The starting design is a 65-residue helical minibinder that rests its third helix against a peptidyl-prolyl cis-trans isomerase from Flavobacteriales.

Target: MSCNRNSQQAHPPVGGVLSKNDLDVSKERMKNLNIIERKHMQDWINAQPVKFYPTQLNYWTNAENFDKRERRQDNTLISYSYELYDFDQTKIYDAPFERRDAKFGHFDELKAVENALRFIHDGEEVTLLVPSSLAYGTYGDEKKIDNDIPLIIKLKAL

Starting binder: QSAIFETFLAIYRKLAKDTPEEELDKKLRKYFKEYVKEKGIDPKENDYFVFINAKSYIKRKLKEE

This is the structural model for those sequences.
Amino acid sequence: MSCNRNSQQAHPPVGGVLSKNDLDVSKERMKNLNIIERKHMQDWINAQPVKFYPTQLNYWTNAENFDKRERRQDNTLISYSYELYDFDQTKIYDAPFERRDAKFGHFDELKAVENALRFIHDGEEVTLLVPSSLAYGTYGDEKKIDNDIPLIIKLKAL
Amino acid sequence: QSAIFETFLAIYRKLAKDTPEEELDKKLRKYFKEYVKEKGIDPKENDYFVFINAKSYIKRKLKEE
């Protein structure tokens, strides 16, 4: 599966129509957008009645010490489903995204989901708060998810 | 929420008739701030994300046309 699902800061054509100076300006704008996004995500988190904990990959989850758990190994199987919400807590798609018997190391997924699947326990449901760069990034999904949209992902191990 | 998004769509269409595209976001953001001050929004909601999602709604609706 494609390795360019998301998570790249920007995709300017290096050496294309952009000058070096234009590329530097574009990188600074993307950095500023990410800072603003994180600030507002933190404000949203601080307003919630439940706690969320940062992970090393820079998404948050409602499970404390989530990425300190034992990591599932390559070539083991996992079945899972997830639902996507925006930060107004509106569900984006009616049907969940599901995958059965996915083999670690051999499938593509959103970076935050792929990382979280390594640590989720069987039957557990966790909520992920995902910066746009760890979701569909600067291009969105070309359907209902626009450019630079952070997501709330309710992930379940089946 | 759909009512506020439809209101934003109507305002966007009115502004787009005589506002350069590079200034539309600034004017729409100003309208949003005035709207929140006057009408309010659900206190549990985050103003930044309501505005972001309203813009996403507008962009999607314009593509359907």

The binder's Phe49 sits among the target's His40, Met41, Trp44, Phe87 and Pro150, while neighboring Tyr48 leans on target Ile36 and His40. Further along, the binder meets acidic loops: its Val50 backbone and Asn53 hydrogen-bond to target Asp88, and its Lys59 forms a salt bridge with target Asp146. Nothing here is measured, so treat every structure and binding effect as a model's presumably sensible guess.

## Ile52Leu

Ile52Leu is predicted to be very harmful. The binder's isoleucine only grazes target Ile149, yet with leucine the model cannot place the binder reliably. Side-chain branching may matter here, but so light a contact does not explain the size of the effect.

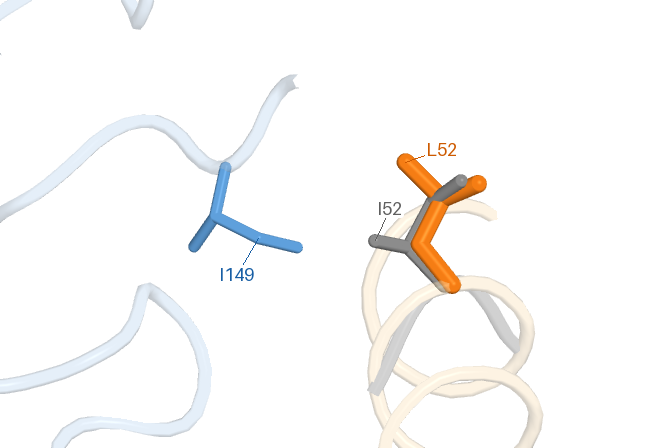
Ile52Leu beside target Ile149, overlaid on the earlier pose, with the old side chain gray, the new one orange and target residues blue. Each close-up shows one of several predicted models, with close polar atoms joined by dashes; the text counts only contacts that most of the models share.

## Glu21Ser

The calculation disfavors Glu21Ser. Glu21, on binder helix 2, has no lasting contact with the target, and the mutant's placement is uncertain. Serine's lower helix propensity is one possible cause.

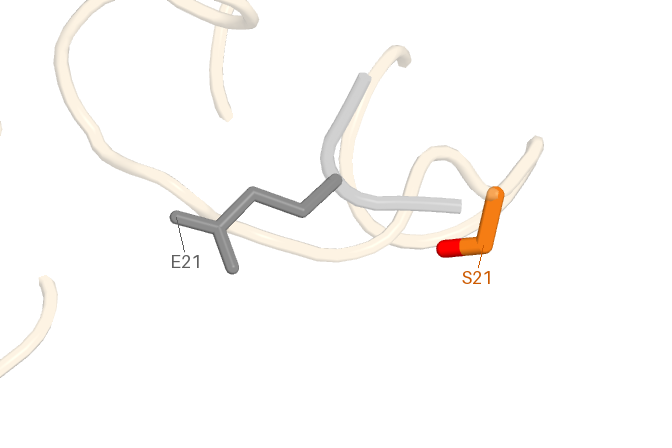
Glu21Ser overlaid on the earlier pose, with no target residue near enough to draw.

## Glu45Pro and Ile52Leu

Pairing Glu45Pro with Ile52Leu is predicted to be harmful, though less so than Ile52Leu alone. Glu45 lies in a binder loop without a steady partner, and again no dependable binding geometry emerges. The starting sequence remains the best design so far.

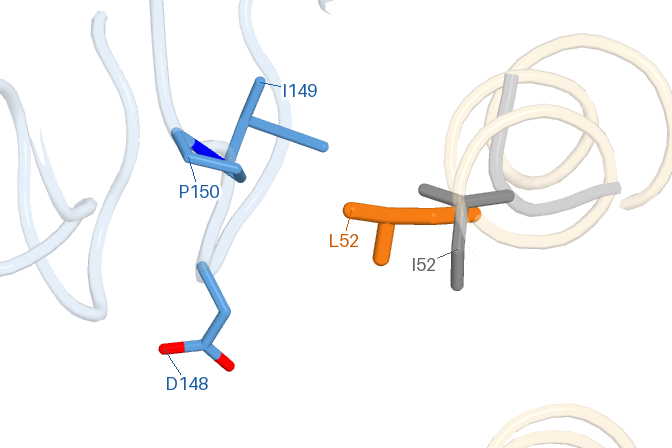
Ile52Leu with target Asp148, Ile149 and Pro150.

## Phe5Lys and Asp47Lys

Together, Phe5Lys and Asp47Lys are predicted to be helpful. On binder helix 1, Phe5 merely brushes target Asp88, whereas Lys5 forms a salt bridge with it. Position 47, on helix 3, has no steady contact before or after. Offering a positive charge to an acidic loop makes chemical sense, but neither swap is tested alone. Both are carried forward.

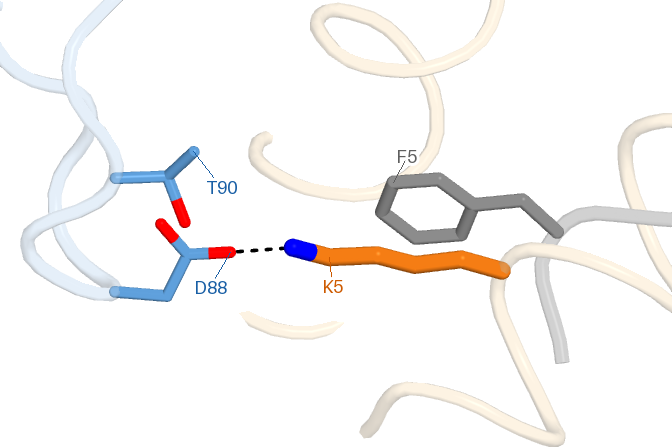
Phe5Lys with target Asp88 and Thr90.

## Ser56Gly

Ser56Gly is strongly disfavored by the calculation. The serine, on helix 3, hydrogen-bonds to target Asp86, while glycine just skims target Lys144. Binder Lys5 picks up a salt bridge with Asp86, apparently too little to compensate. Glycine removes the hydroxyl and may also loosen the main binding helix.

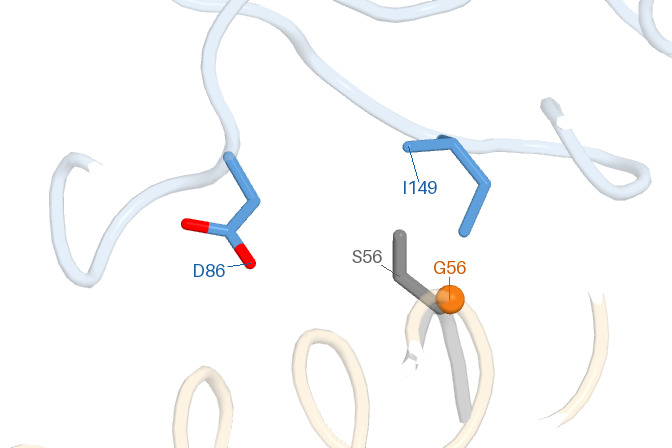
Ser56Gly with target Asp86 and Ile149.

## Lys59Phe

The calculation favors Lys59Phe. In the best design so far, this helix 3 lysine lies against target Lys144, Ile145 and Asp146 without its original salt bridge. Phenylalanine covers the same residues, and binder Lys55 now pairs with Asp146. The ring probably packs better while another lysine handles the charge. The swap is kept.

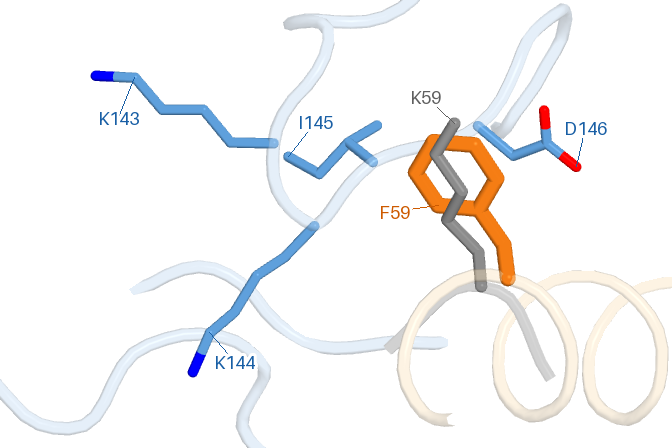
Lys59Phe with target Lys143, Lys144, Ile145 and Asp146.

## Glu21Ser and Asn46Val

Combining Glu21Ser with Asn46Val is predicted to be harmful. Position 21 still has no steady partner, but the binder's loop residue Asn46 hydrogen-bonds to the backbone of target His40, which a valine side chain cannot do. The binder shifts: its Tyr35 and Lys39 engage target Asp88, Lys39 also reaches target Thr90, and Lys5 loses its salt bridge. New polar contacts do not necessarily add up to a better interface.

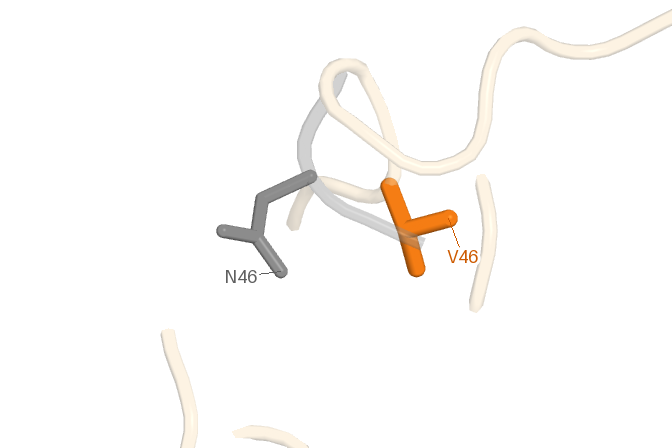
Asn46Val, with the old binder overlaid on the new pose and no target residue near enough to draw.

## Phe8Leu and Leu24Arg

Phe8Leu plus Leu24Arg is favored by the calculation. Neither position, on helices 1 and 2 respectively, holds a target contact before or after, so the contacts offer no explanation. The binder's own packing or its added positive charge could be involved. Both swaps join the best design so far.

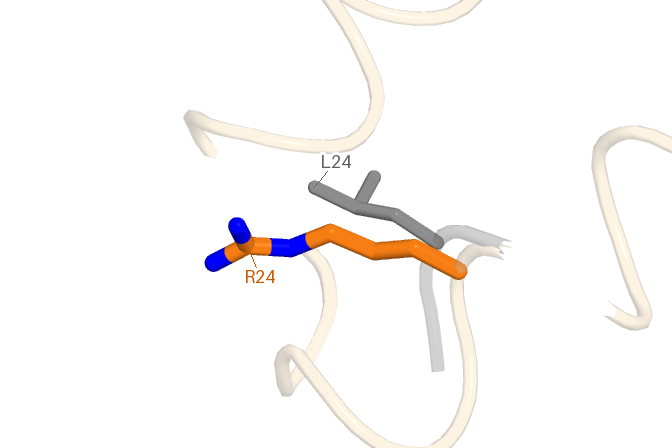
Leu24Arg, with no target residue close enough to show.

## Asn46Val and Phe49Met

The mutant with Asn46Val and Phe49Met is heavily disfavored. Binder Asn46 now only brushes target His40, Asp43 and Trp44, but Phe49 fills the largely hydrophobic patch around target Trp44 and Phe87. With both replaced, the model finds no convincing placement. Flexible methionine may be a poor substitute for a flat ring, although the valine could share the blame.

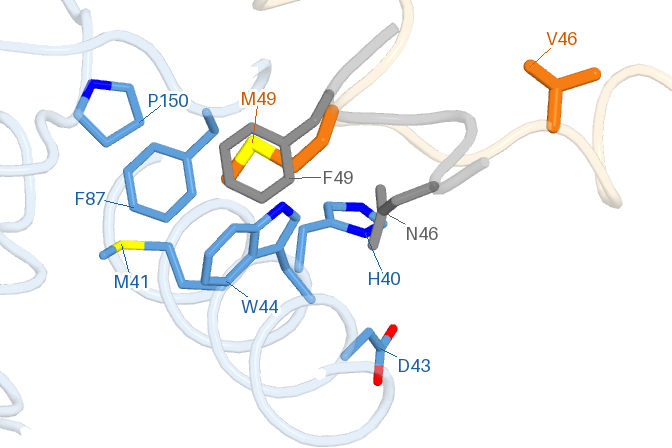
Phe49Met and Asn46Val with target His40, Met41, Asp43, Trp44, Phe87 and Pro150.

## Tyr48Leu and Arg60Asp

Tyr48Leu with Arg60Asp is predicted to be very harmful. Beforehand, Tyr48 rests on target His40, while Arg60, also on helix 3, forms a salt bridge with target Asp86 and lies against target Ile92 and Lys144. Afterwards the binding geometry is unreliable. Aspartate would put a negative charge near Asp86, a plausible penalty that cannot be separated from losing the tyrosine.

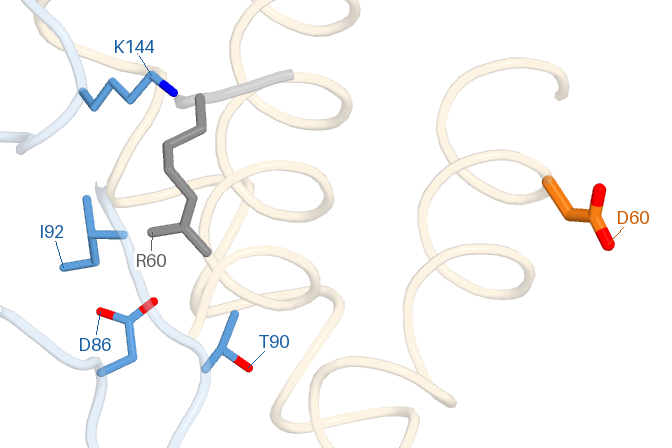
Arg60Asp overlaid on the earlier pose, with target Asp86, Thr90, Ile92 and Lys144.

## Asn46Val and Asn53Ala

The calculation strongly disfavors Asn46Val combined with Asn53Ala. Binder Asn53 nestles against target Phe87 and Asp88 and hydrogen-bonds to the Phe87 backbone. Alanine keeps only the Asp88 contact, and Val46 has no steady partner. Binder Phe49 gains contact with target Glu37, but binder Lys55 loses its links to target Asp146 and Asn147, suggesting that the disturbance travels along the helix.

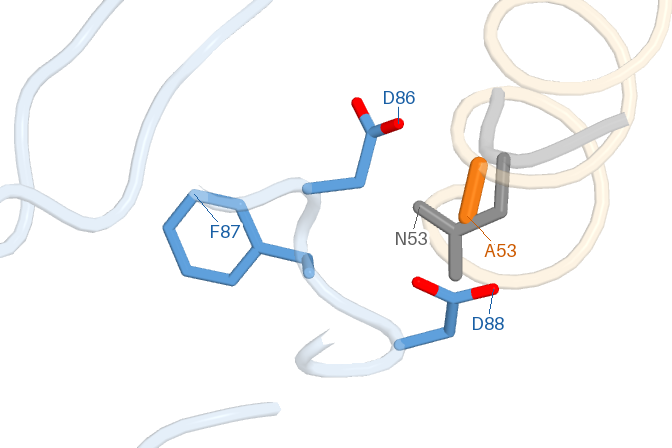
Asn53Ala with target Asp86, Phe87 and Asp88.

## Lys5Asn and Tyr48Leu

Making Lys5Asn alongside Tyr48Leu is predicted to be severely harmful. The swaps remove the charge that pairs with target Asp88 and the ring that rests on target His40, and the model no longer places the binder with confidence. Either loss could be responsible.

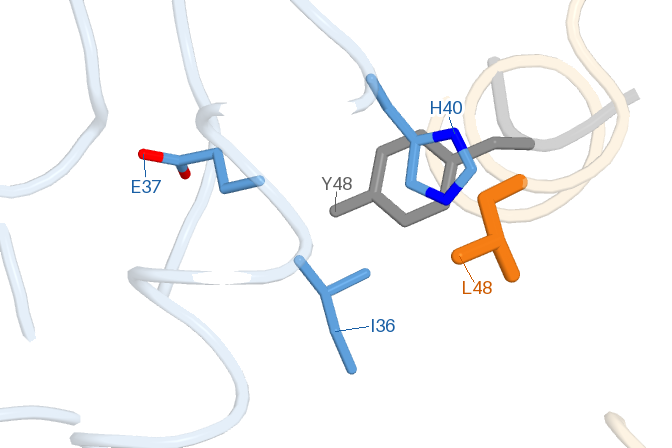
Tyr48Leu with target Ile36, Glu37 and His40.

## Glu21Ser and Asn46Val revisited

Glu21Ser and Asn46Val, now in a binder carrying Leu8 and Arg24, are strongly disfavored. The binder shifts again, this time letting Ser21 hydrogen-bond to target Asn147, while Val46 gives up the asparagine's light contacts. The new bond may simply be a by-product of a poorer placement.

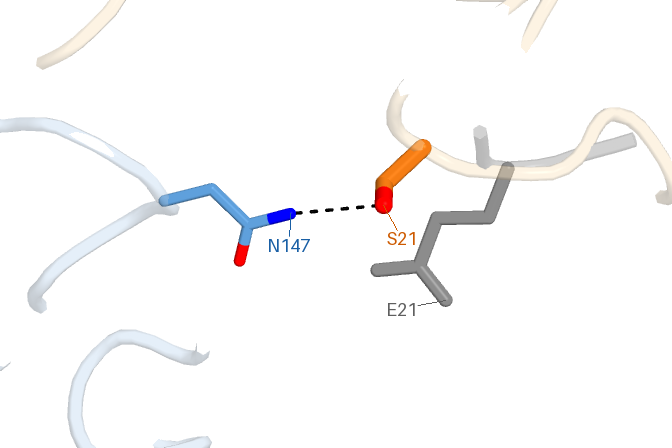
Glu21Ser with target Asn147, the old binder overlaid on the new pose.

## Glu45Pro and Asn53Ala

For Glu45Pro with Asn53Ala, the predicted effect is very harmful. Pro45 gains packing against target Trp44, and binder Lys5 adds a hydrogen bond to target Thr90. However, Ala53 loses hold of target Phe87, and binder Lys55 again lets go of target Asp146 and Asn147. Seeing the same losses in both Asn53Ala mutants casts suspicion on that swap without isolating it.

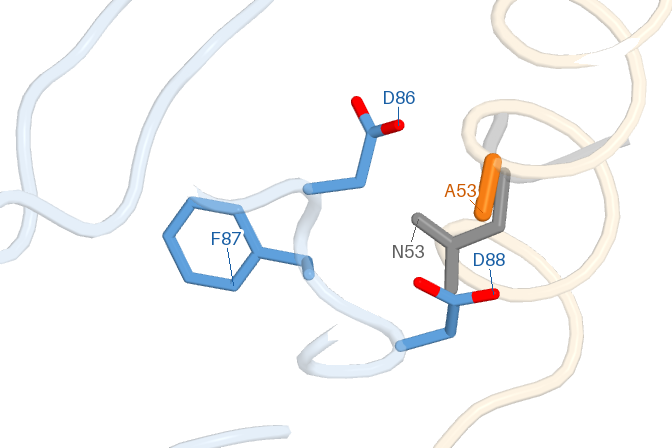
Asn53Ala beside target Asp86, Phe87 and Asp88.

## Asn46His and Tyr48Leu

Asn46His plus Tyr48Leu is heavily disfavored by the calculation. Both original residues touch target His40, the asparagine only lightly, and the mutant has no trustworthy placement. Every Tyr48Leu mutant shares this result, which suggests that leucine cannot stand in for the ring, though another swap always accompanies it.

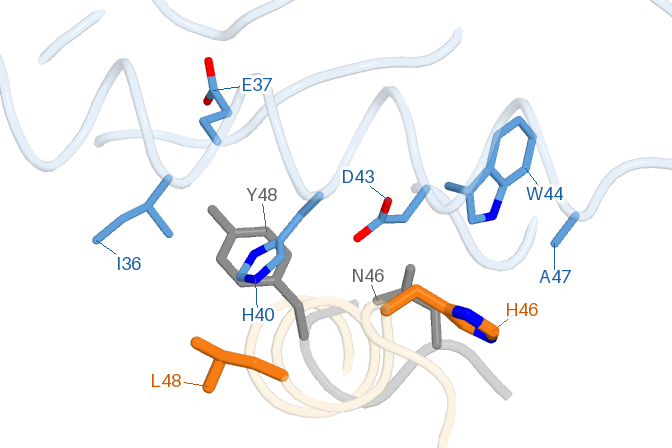
Tyr48Leu and Asn46His with target Ile36, Glu37, His40, Asp43, Trp44 and Ala47.

## Ser56Ala and Phe59Lys

Ser56Ala with the reversion Phe59Lys is predicted to be highly harmful. Ala56 touches target Asp146 instead of bonding to target Asp86. Lys59 regains its salt bridge with Asp146 but leaves target Lys144 and Ile145. As the binder shifts, its Asn53 trades target Phe87 for its starting contacts, and its Lys5 parts from target Asp88. This agrees with the single swaps that favor serine over glycine at 56 and phenylalanine over lysine at 59.

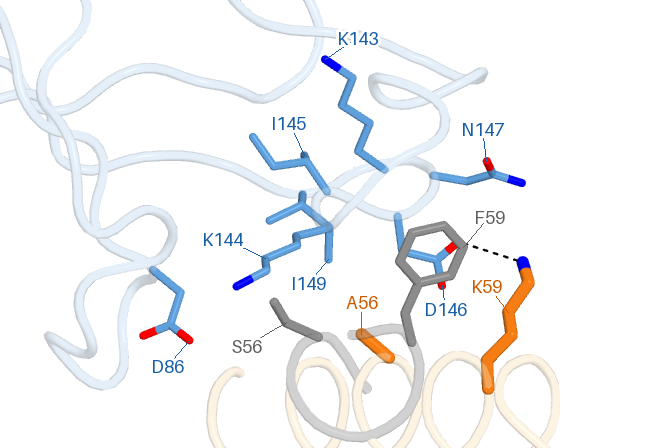
Phe59Lys and Ser56Ala with target Asp86, Lys143 through Asn147, and Ile149.

## Phe49Leu and Asn53Phe

The calculation strongly disfavors Phe49Leu paired with Asn53Phe. Leu49 still meets target His40, Trp44 and Phe87 but no longer reaches Met41 or Pro150. Phe53 lies against target Phe87 and Asp88 without the backbone hydrogen bond. The binder moves, and its Asn46 gains a hydrogen bond to target His40. Plausibly, leucine underfills the patch while phenylalanine lacks the polar group the loop needs.

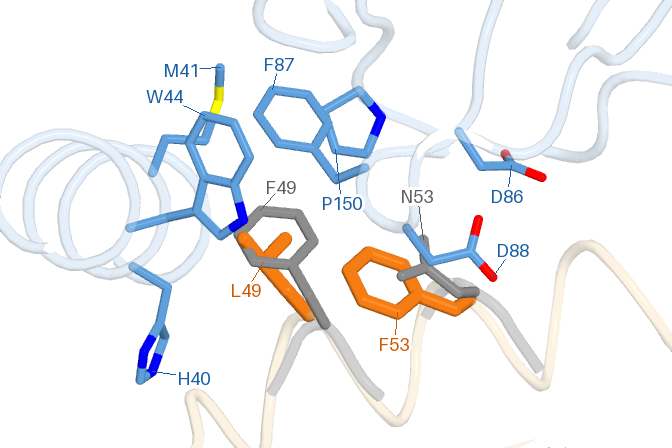
Phe49Leu and Asn53Phe with target His40, Met41, Trp44, Asp86, Phe87, Asp88 and Pro150.

## What the predictions favor

The best design overall carries Phe5Lys, Phe8Leu, Leu24Arg, Asp47Lys and Lys59Phe. It is strongly favored over the start, and its interface is predicted with confidence.

Final binder: QSAIKETLLAIYRKLAKDTPEEERDKKLRKYFKEYVKEKGIDPKENKYFVFINAKSYIFRKLKEE

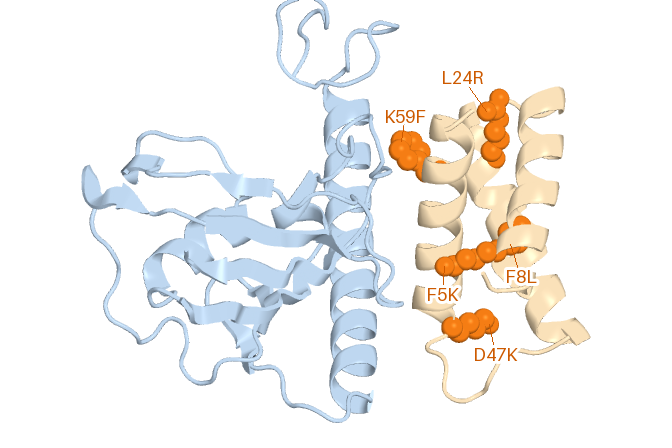
The final complex, with the target pale blue, the binder pale orange and side chains that differ from the start as orange spheres.

The predictions favor an interface carried by binder helix 3, with aromatic rings toward both ends: Tyr48 on target His40, Phe49 in the patch around target Trp44 and Phe87, and Phe59 along target Lys144 to Asp146. Between them, they prefer compact hydrogen-bonding side chains, with Asn53 for the target's Phe87 backbone and Ser56 for its Asp86. Positive charges complete the fit, as binder Lys5, Lys55 and Arg60 pair with target Asp88, Asp146 and Asp86 respectively.

Single swaps argue for keeping the binder's Glu21, Ile52, Ser56 and Phe59, even though the first two make little or no contact. Paired swaps argue, less directly, against replacing its rings at 48 and 49 with nonaromatic side chains, putting nonpolar residues at 46 or 53, or making position 60 acidic. Above all, avoid trading the modelled bonds to the target's Asp86 to Asp88 loop for new contacts elsewhere.